The target is a predicted kinase from Eubacteriales.

Target sequence: MAKVIMTCGRICCGKSTYARKLQENRNAVVLSIDDITLTLFPEGAGEMHDTYVLRAEQYLLSLSLQILESGVDVILDWGLWTRAQRDRLRAFYTGHGVENEIHYLRLSPEEWERRIRKRNAEQNKEEPQSYYVDEGLLRKVDSLFEEPSDTETDLLIEA

Starting binder sequence: GDSEEEREERRRRLAKLFNAVMEAFKQIGSLALASQARRRRGRGGSEEDRERERRVRRRLISIRLQLLEAALAADFEAAERYKREFDELYRAAR

The predicted pose of the binder on its target:
Amino acid sequence: MAKVIMTCGRICCGKSTYARKLQENRNAVVLSIDDITLTLFPEGAGEMHDTYVLRAEQYLLSLSLQILESGVDVILDWGLWTRAQRDRLRAFYTGHGVENEIHYLRLSPEEWERRIRKRNAEQNKEEPQSYYVDEGLLRKVDSLFEEPSDTETDLLIEA
Amino acid sequence: GDSEEEREERRRRLAKLFNAVMEAFKQIGSLALASQARRRRGRGGSEEDRERERRVRRRLISIRLQLLEAALAADFEAAERYKREFDELYRAAR
């Protein structure tokens, strides 16, 4: 029976790299909301951003069911930041009789800090005048993340 | 019936096709972005050149949909044909 793997983690935790690794090791397809939104709205969606993310999610949910019916596993490379979002997706797939798992990529605080500083250093080299997203802004974005509990997590990946 | 090995290989082929469908979406988007960037810099060419680019992108979209439909139907022969057609046209267009 095909299953859904939902990837979850803080900003910079490596969700996309992990999803690609899973894809290579199993008969799975990666569905990414960011791939859709960045392709359609490379300069951003402005006030419509949340609406377009929701629409992309709805499309990918429908497509995922068709792919799963063919026997192929689905990996969701989505921004599953809140428990409410994860609960809704779990209910959706469970309601369709689809086995589903949450894989949580956890970073130690030290590793997370190192990745943030590396990202800032790389951004400075590439765009010395425009601006790097400073550590404070990244911490603010990270504060939107609700860490999954041990009971919510089907597989914990320590980075 | 099919052996477990045959079923696993079929799933592997399907997974590759579905991933190709998703990658094709990004590839089409990259052509649109490149065209938009050229227009912003004043390098977009004639209106006839721009219309040709749009026709190519529309053709790629059509092929991608045919590839998806073939993959969902597990019609591997058609899917492989559409994938080759997509790759050839994309390569010529980028």
């Amino acid at each position: 029976m095909a299953k859904v793997i939902m990837t979850c983690g803080r900003i910079c935790c490596g969700k996309s790299t992990y999803a690609r690794k899973l894809q290579e090791n199993r008969n799975a397809v990666v569905l990414s909301i960011d791939d859709i939104t960045l392709t359609l709205f490379p300069e951003g969606a402005g006030e419509m951003h949340d609406t377009y993310v929701l629409r992309a999610e709805q499309y990918l949910l429908s497509l995922s069911l068709q792919i799963l019916e063919s026997g192929v596993d689905v990996i969701l490379d989505w921004g599953l930041w809140t428990r409410a979002q994860r609960d809704r997706l779990r209910a959706f797939y469970t309601g369709h009789g689809v086995e589903n798992e949450i894989h949580y990529l956890r970073l130690s605080p030290e590793e997370w800090e190192r990745r943030i500083r590396k990202r800032n250093a790389e951004q400075n080299k590439e765009e010395p005048q425009s601006y790097y997203v400073d550590e404070g802004l990244l911490r603010k974005v990270d504060s939107l993340f609700e860490e999954p509990s041990d009971t919510e997590t089907d597989l914990l990946i320590e980075a | 019936g099919d052996s477990e090995e045959e079923r696993e290989e079929r799933r592997r082929r399907l997974a590759k096709l579905f991933n190709a469908v998703m990658e094709a979406f990004k590839q089409i988007g990259s052509l649109a972005l490149a065209s938009q960037a050229r227009r912003r810099r004043g390098r977009g060419g004639s209106e006839e050149d721009r219309e040709r680019e749009r026709r190519v992108r529309r053709r790629l979209i059509s092929i991608r949909l045919q590839l998806l439909e073939a993959a969902l139907a597990a019609d591997f022969e058609a899917a492989e044909r559409y994938k080759r057609e997509f790759d050839e046209l994309y390569r010529a267009a980028r």

All structures and binding effects described here are computed from models, and none has been tested in the laboratory.

## Variant 1: F25L/K26R/L33R

This variant makes three substitutions on helix 1 of the binder and is expected to enhance affinity relative to the starting design. Phe25 rests against Ile36, Thr39 and Leu40 of the target. Leu25 keeps the first two, trades Leu40 for Asp35, and its backbone hydrogen-bonds to Thr39. Lys26 only touches target Asp35, whereas Arg26 also forms a salt bridge with it, despite lying near the target's Arg20. Arg33 stays against target Pro42, as Leu33 did. The new charge pairing may contribute, but the three substitutions are not separated. All three carry forward into the parent sequence.

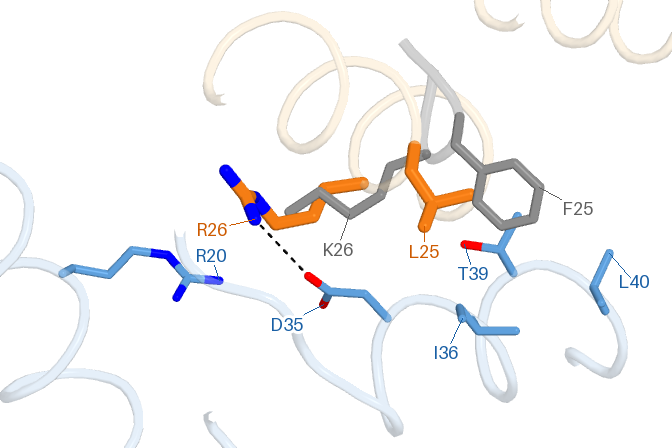
Close-up of F25L and K26R with target residues Arg20, Asp35, Ile36, Thr39 and Leu40; old side chains are gray, new ones orange and target residues blue. In every panel, a dashed line is a polar contact in that particular model; only those that persist from model to model count as bonds in the text.

## Variant 2: E8D/R11T/L25P/R26Y

Four helix 1 substitutions are combined here, and the predicted effect is strongly negative. Glu8 hydrogen-bonds to target Asn27, while Asp8 merely grazes it. Thr11 exchanges Arg11's contact with target Gly71 for Asn27 and Val72. Pro25 keeps the backbone hydrogen bond to Thr39 but loses Asp35 and Ile36, and Tyr26 gives up the salt bridge with Asp35. Proline generally disrupts helices, which may be part of the problem. The parent sequence is unchanged.

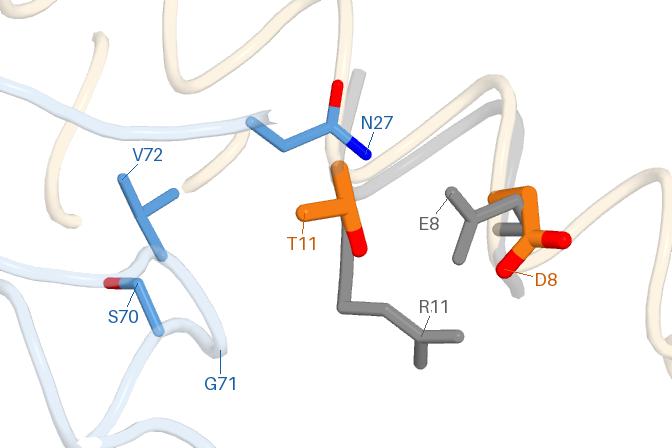
Close-up of R11T and E8D with target residues Asn27, Ser70, Gly71 and Val72.

## Variant 3: F18I/R40W

With both substitutions on helix 1, this variant scores far below the parent sequence in the predictions. Phe18 sits among target residues Val29, Ile67, Ser70 and Val72; Ile18 keeps only Val29 and Ile67. Residue 40 has no lasting contact with the target as either Arg or Trp. A plausible reason is that isoleucine lacks phenylalanine's aromatic ring and fills less of this largely nonpolar site, though R40W could also matter. Neither substitution is kept.

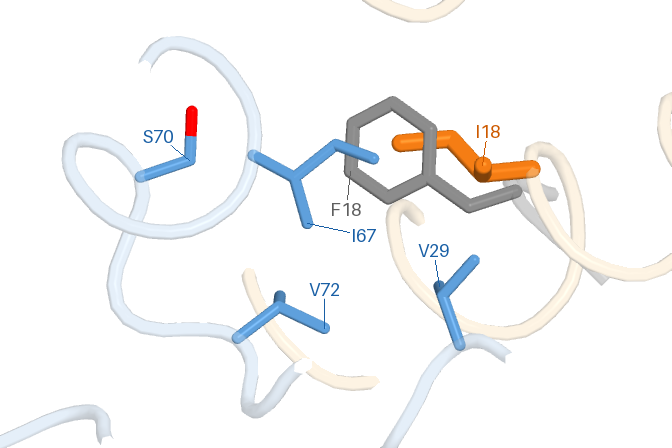
Close-up of F18I with target residues Val29, Ile67, Ser70 and Val72.

## Variant 4: I28N/G29H/Q36K/L68I

Three substitutions on helix 1 and one on helix 2 are expected to reduce affinity greatly. In the parent sequence, Ile28 lies against target Thr39, Gly29 brushes the same residue, Gln36 covers Pro42 and Glu43, and Leu68 meets Leu63. The model does not place this variant reliably on the target, so its new contacts cannot be read. Replacing nonpolar Ile28 with polar Asn may weaken the contact surface, but the group cannot be untangled. The parent sequence stays as it was.

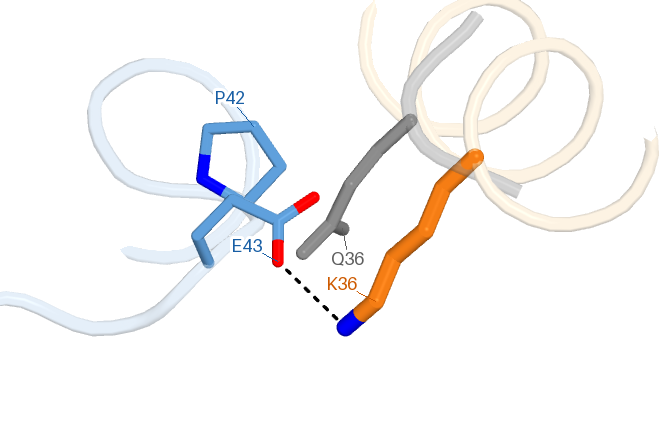
Close-up of Q36K with target residues Pro42 and Glu43.

## Variant 5: Q36Y

This single substitution on helix 1 scores above the parent sequence in the predictions. Both Gln36 and Tyr36 rest against Pro42 and Glu43 of the target, so the partners do not change. Elsewhere, binder Arg12 loses its contact with target Asn27. Tyrosine offers more nonpolar surface than glutamine, which may suit Pro42. Because Q36Y is tested alone, the predicted gain belongs to it, and Tyr36 joins the parent sequence.

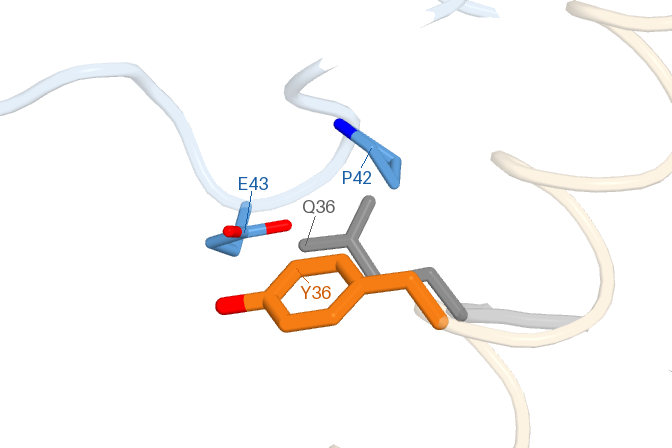
Close-up of Q36Y with target residues Pro42 and Glu43.

## Variant 6: L25F/R26K/G45D

Two helix 1 positions return to their starting residues and a loop glycine becomes aspartate; the predicted effect is strongly negative. Phe25 regains target Leu40 but loses Asp35 and the backbone hydrogen bond to Thr39. Lys26 retains the salt bridge with Asp35, now with target Arg20 close by. Residue 45 has no lasting contact before or after. Binder Arg33 also loses its side-chain hydrogen bond to the backbone of target Leu38, and Tyr36 loses Pro42. The lost polar contacts may contribute, but no one substitution can be blamed. Leu25, Arg26 and Gly45 remain.

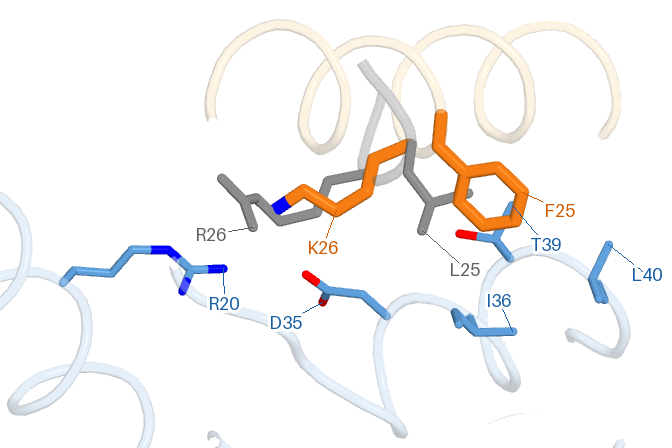
Close-up of L25F and R26K with target residues Arg20, Asp35, Ile36, Thr39 and Leu40.

## Variant 7: F18L/R33L/Y36Q

Three helix 1 substitutions together are expected to reduce affinity by a wide margin. Leu18 holds on to target Val29 and Ile67 but loses Val72. Leu33 gives up Arg33's hydrogen bond to the Leu38 backbone and its contact with Pro42, touching Leu38 and Ser130 instead. Gln36 replaces Tyr36's contacts with Pro42 and Glu43 by a hydrogen bond to the Pro42 backbone. Binder Leu14 gains Val72. The loss of aromatic bulk at position 18 is one possible cause among three. None of these substitutions is carried forward.

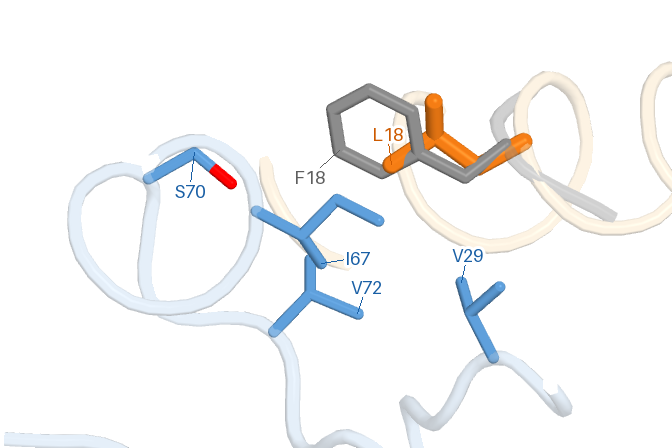
Close-up of F18L with target residues Val29, Ile67, Ser70 and Val72.

## Variant 8: V21S/R91E

One substitution on helix 1 and one on helix 3 give a variant that scores above the parent sequence in the predictions. Neither position has a lasting target contact, with the old residue or the new one. The contacts therefore do not explain the result, and the pair is not separated. Ser21 and Glu91 both enter the parent sequence.

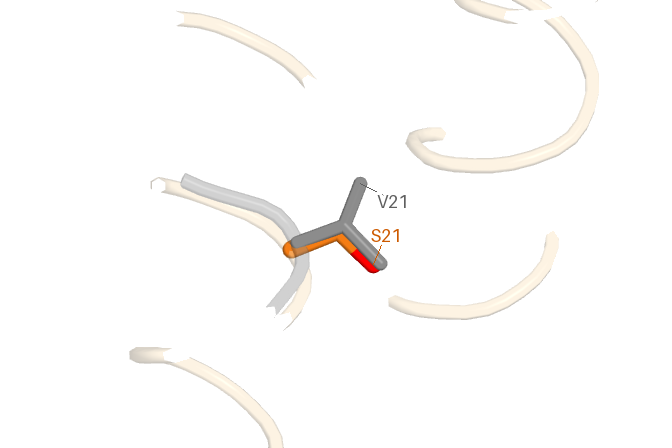
Close-up of V21S, with no target residue near enough to be drawn.

## Variant 9: L14V

For this lone helix 1 substitution, the predicted effect is negative. Leu14 and Val14 both make only light contact with target Ser70 and Val72. Elsewhere, Arg26 comes near the target's like-charged Arg20, and Arg33 loses its hydrogen bond to the Leu38 backbone. Valine is smaller than leucine and may fill the space less well, though the direct contacts hardly differ. Leu14 stays in the parent sequence.

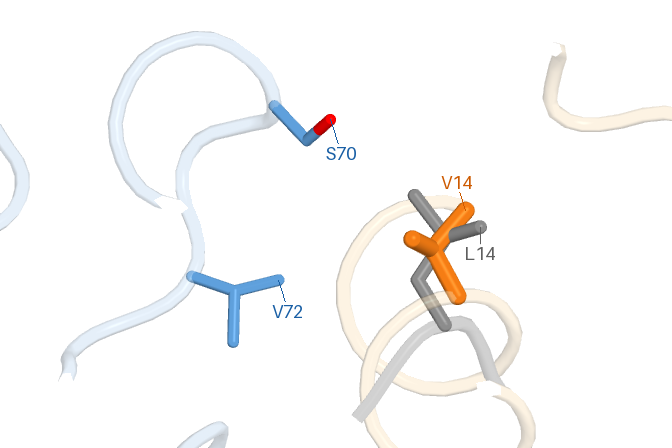
Close-up of L14V with target residues Ser70 and Val72.

## Variant 10: R11E/A32E/L68I

Two substitutions on helix 1 and one on helix 2 are expected to reduce affinity. Glu11 keeps Arg11's contact with target Gly71 but loses Asn27. Ala32 rests against Pro42, while Glu32 only skims Pro42 and Thr39. Ile68 has a weaker hold on target Leu63 than Leu68 does. Putting a charge at position 32, beside nonpolar Pro42, may be unfavorable, but the three effects are mixed. The parent sequence does not change.

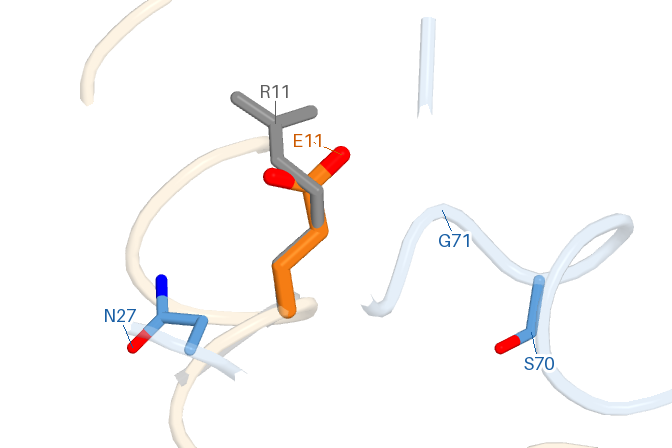
Close-up of R11E with target residues Asn27, Ser70 and Gly71.

## Variant 11: F18N/M22H/R26D/Y36F

This variant makes four helix 1 substitutions and scores far below the parent sequence in the predictions. The parent's Phe18 contacts Val29, Ile67, Ser70 and Val72 of the target; Met22 covers Leu31; Arg26 pairs with Asp35; and Tyr36 meets Pro42 and Glu43. The variant has no dependable modeled position, so what replaces these contacts is unknown. Asp26 would bring a negative charge toward negative Asp35, a likely handicap but not an isolated one. All four parent residues are retained.

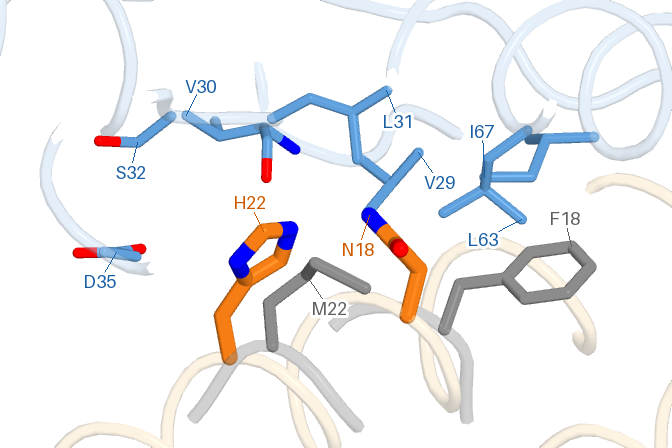
Close-up of F18N and M22H, with the variant laid onto the earlier design's pose, and target residues Val29, Val30, Leu31, Ser32, Asp35, Leu63 and Ile67.

## Variant 12: N19M/L25I

The predicted effect of these two helix 1 substitutions is negative. Asn19 hydrogen-bonds to target Gln23 and, through its side chain, to the backbones of Ala28 and Val30; it also touches Val29. Met19 keeps only a contact with Gln23. Ile25 retains Asp35, Ile36 and the backbone hydrogen bond to Thr39, but has less contact with Thr39 itself. Arg33 also loses its hydrogen bond to the Leu38 backbone. Methionine's side chain cannot replace asparagine's hydrogen bonds, a likely contributor. Asn19 and Leu25 remain.

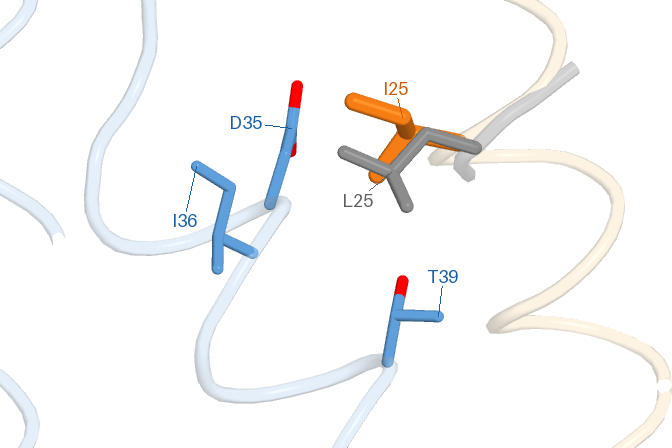
Close-up of L25I with target residues Asp35, Ile36 and Thr39.

## Variant 13: E8K/L68F/L72Q

One helix 1 substitution and two on helix 2 are expected to reduce affinity greatly. Lys8 loses Glu8's hydrogen bond to target Asn27. Phe68 keeps Leu63 and adds Gln66 and Ile67, while Gln72 exchanges Leu72's contact with Gln66 for a hydrogen bond. Binder Ala15 loses Val72, and Leu25 loses Asp35 and Ile36. More contacts at position 68 thus do not rescue the group; the loss at position 8 may matter. The parent sequence is kept.

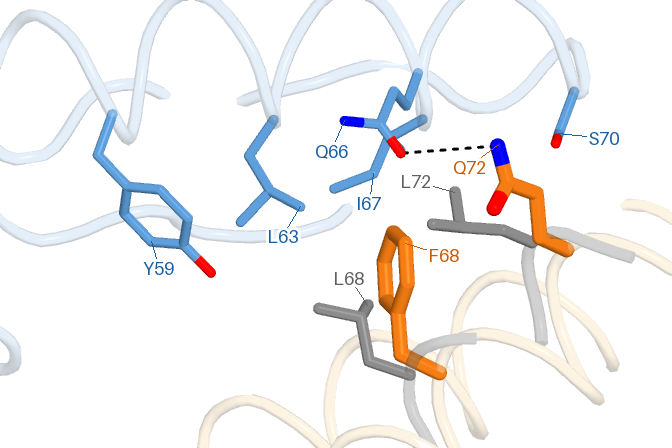
Close-up of L68F and L72Q with target residues Tyr59, Leu63, Gln66, Ile67 and Ser70.

## Variant 14: M22L/R64T

With one substitution on each of helices 1 and 2, this variant scores below the parent sequence in the predictions. Leu22 keeps Met22's contact with target Leu31 and adds Val29. Thr64 loses Arg64's faint contact with Tyr59, and Arg26 comes near target Arg20. These changes are small and mixed, so they do not clearly explain the decline. Met22 and Arg64 stay.

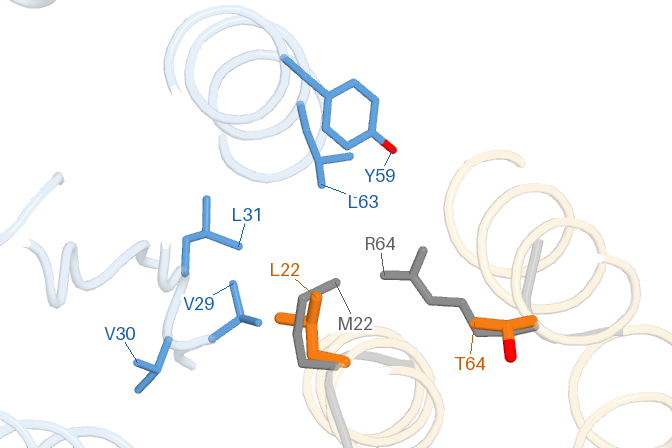
Close-up of M22L and R64T with target residues Val29, Val30, Leu31, Tyr59 and Leu63.

## Variant 15: E8Q/R12I/F18D/A37L

Four helix 1 substitutions are made at once, and the predicted effect is strongly negative. In the parent sequence, Glu8 hydrogen-bonds to target Asn27, Arg12 lightly touches it, Phe18 meets Val29, Ile67, Ser70 and Val72, and Ala37 has no lasting contact. The variant's position on the target is too uncertain to interpret. A charged Asp18 would suit that largely nonpolar site poorly, which may be part of the reason. None of the four is adopted.

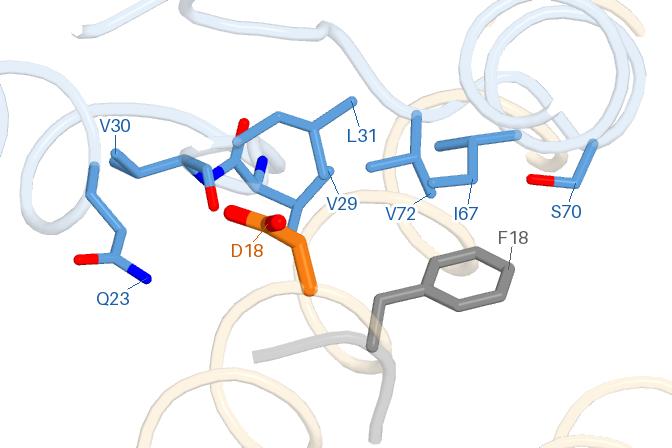
Close-up of F18D, with the variant laid onto the earlier design's pose, and target residues Gln23, Val29, Val30, Leu31, Ile67, Ser70 and Val72.

## Variant 16: G29M/A32G/Y36V/R39A

This set of four helix 1 substitutions is expected to enhance affinity. Gly29 only brushes target Thr39, whereas Met29 rests firmly against Thr39 and Leu38. Gly32 has a lighter contact with Pro42 than Ala32, and Val36 keeps Tyr36's contacts with Pro42 and Glu43. Residue 39 has no lasting contact either way. Arg33 loses both Leu38 and Pro42. Met29's added nonpolar contact may outweigh these losses, though the group is not separated. All four substitutions are carried forward.

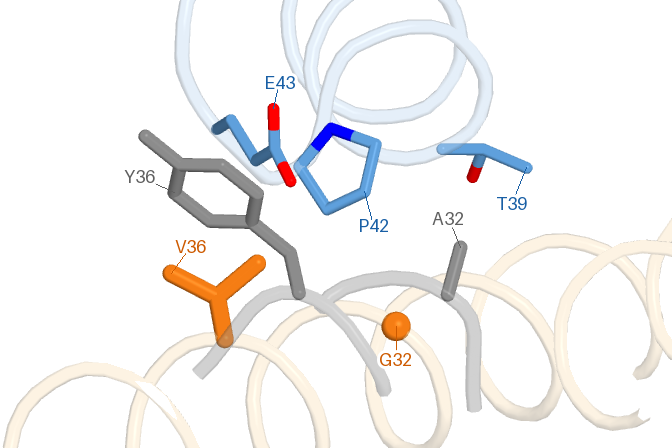
Close-up of Y36V and A32G with target residues Thr39, Pro42 and Glu43.

## What this target wants from a binder

The sequence from variant 16 is the overall best, and is predicted to bind far better than the starting design.

Final binder sequence: GDSEEEREERRRRLAKLFNASMEALRQIMSLGRASVARARRGRGGSEEDRERERRVRRRLISIRLQLLEAALAADFEAAERYKREFDELYEAAR

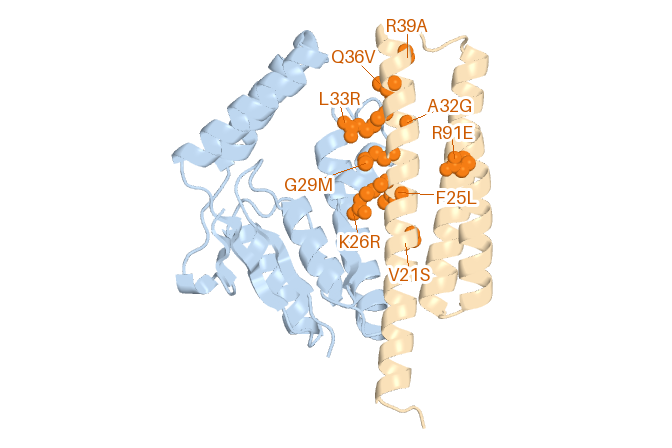
The whole final complex, with the target pale blue, the binder pale orange, and side chains that differ from the start shown as orange spheres.

The predictions favor a binder whose helix 1 carries most of the interface, with helix 2 adding leucines at 68 and 72 against target Leu63 and Gln66. Position 18 favors a large aromatic: Phe18 meets Val29, Ile67, Ser70 and Val72, and every variant replacing it is predicted to be far worse, though always alongside other substitutions. Leucine is favored at 14, where valine alone is predicted to be worse, and at 25, where Phe, Pro and Ile all appear in weaker combinations. Met22 covers Leu31.

Polar positions need specific partners. Glu8 suits Asn27, Asn19 suits the Ala28 backbone, and a positive residue at 26 suits Asp35. At 36, tyrosine alone improves on glutamine, and valine also appears in a favorable group, so nonpolar surface beside Pro42 seems useful. Met29 adds contact with Leu38 and Thr39, but its own share of the predicted gain is unknown.

The predictions advise against proline at 25, polar or acidic residues at 18, and negative charge at 26 or 32, with the caution that each was tried only in combination.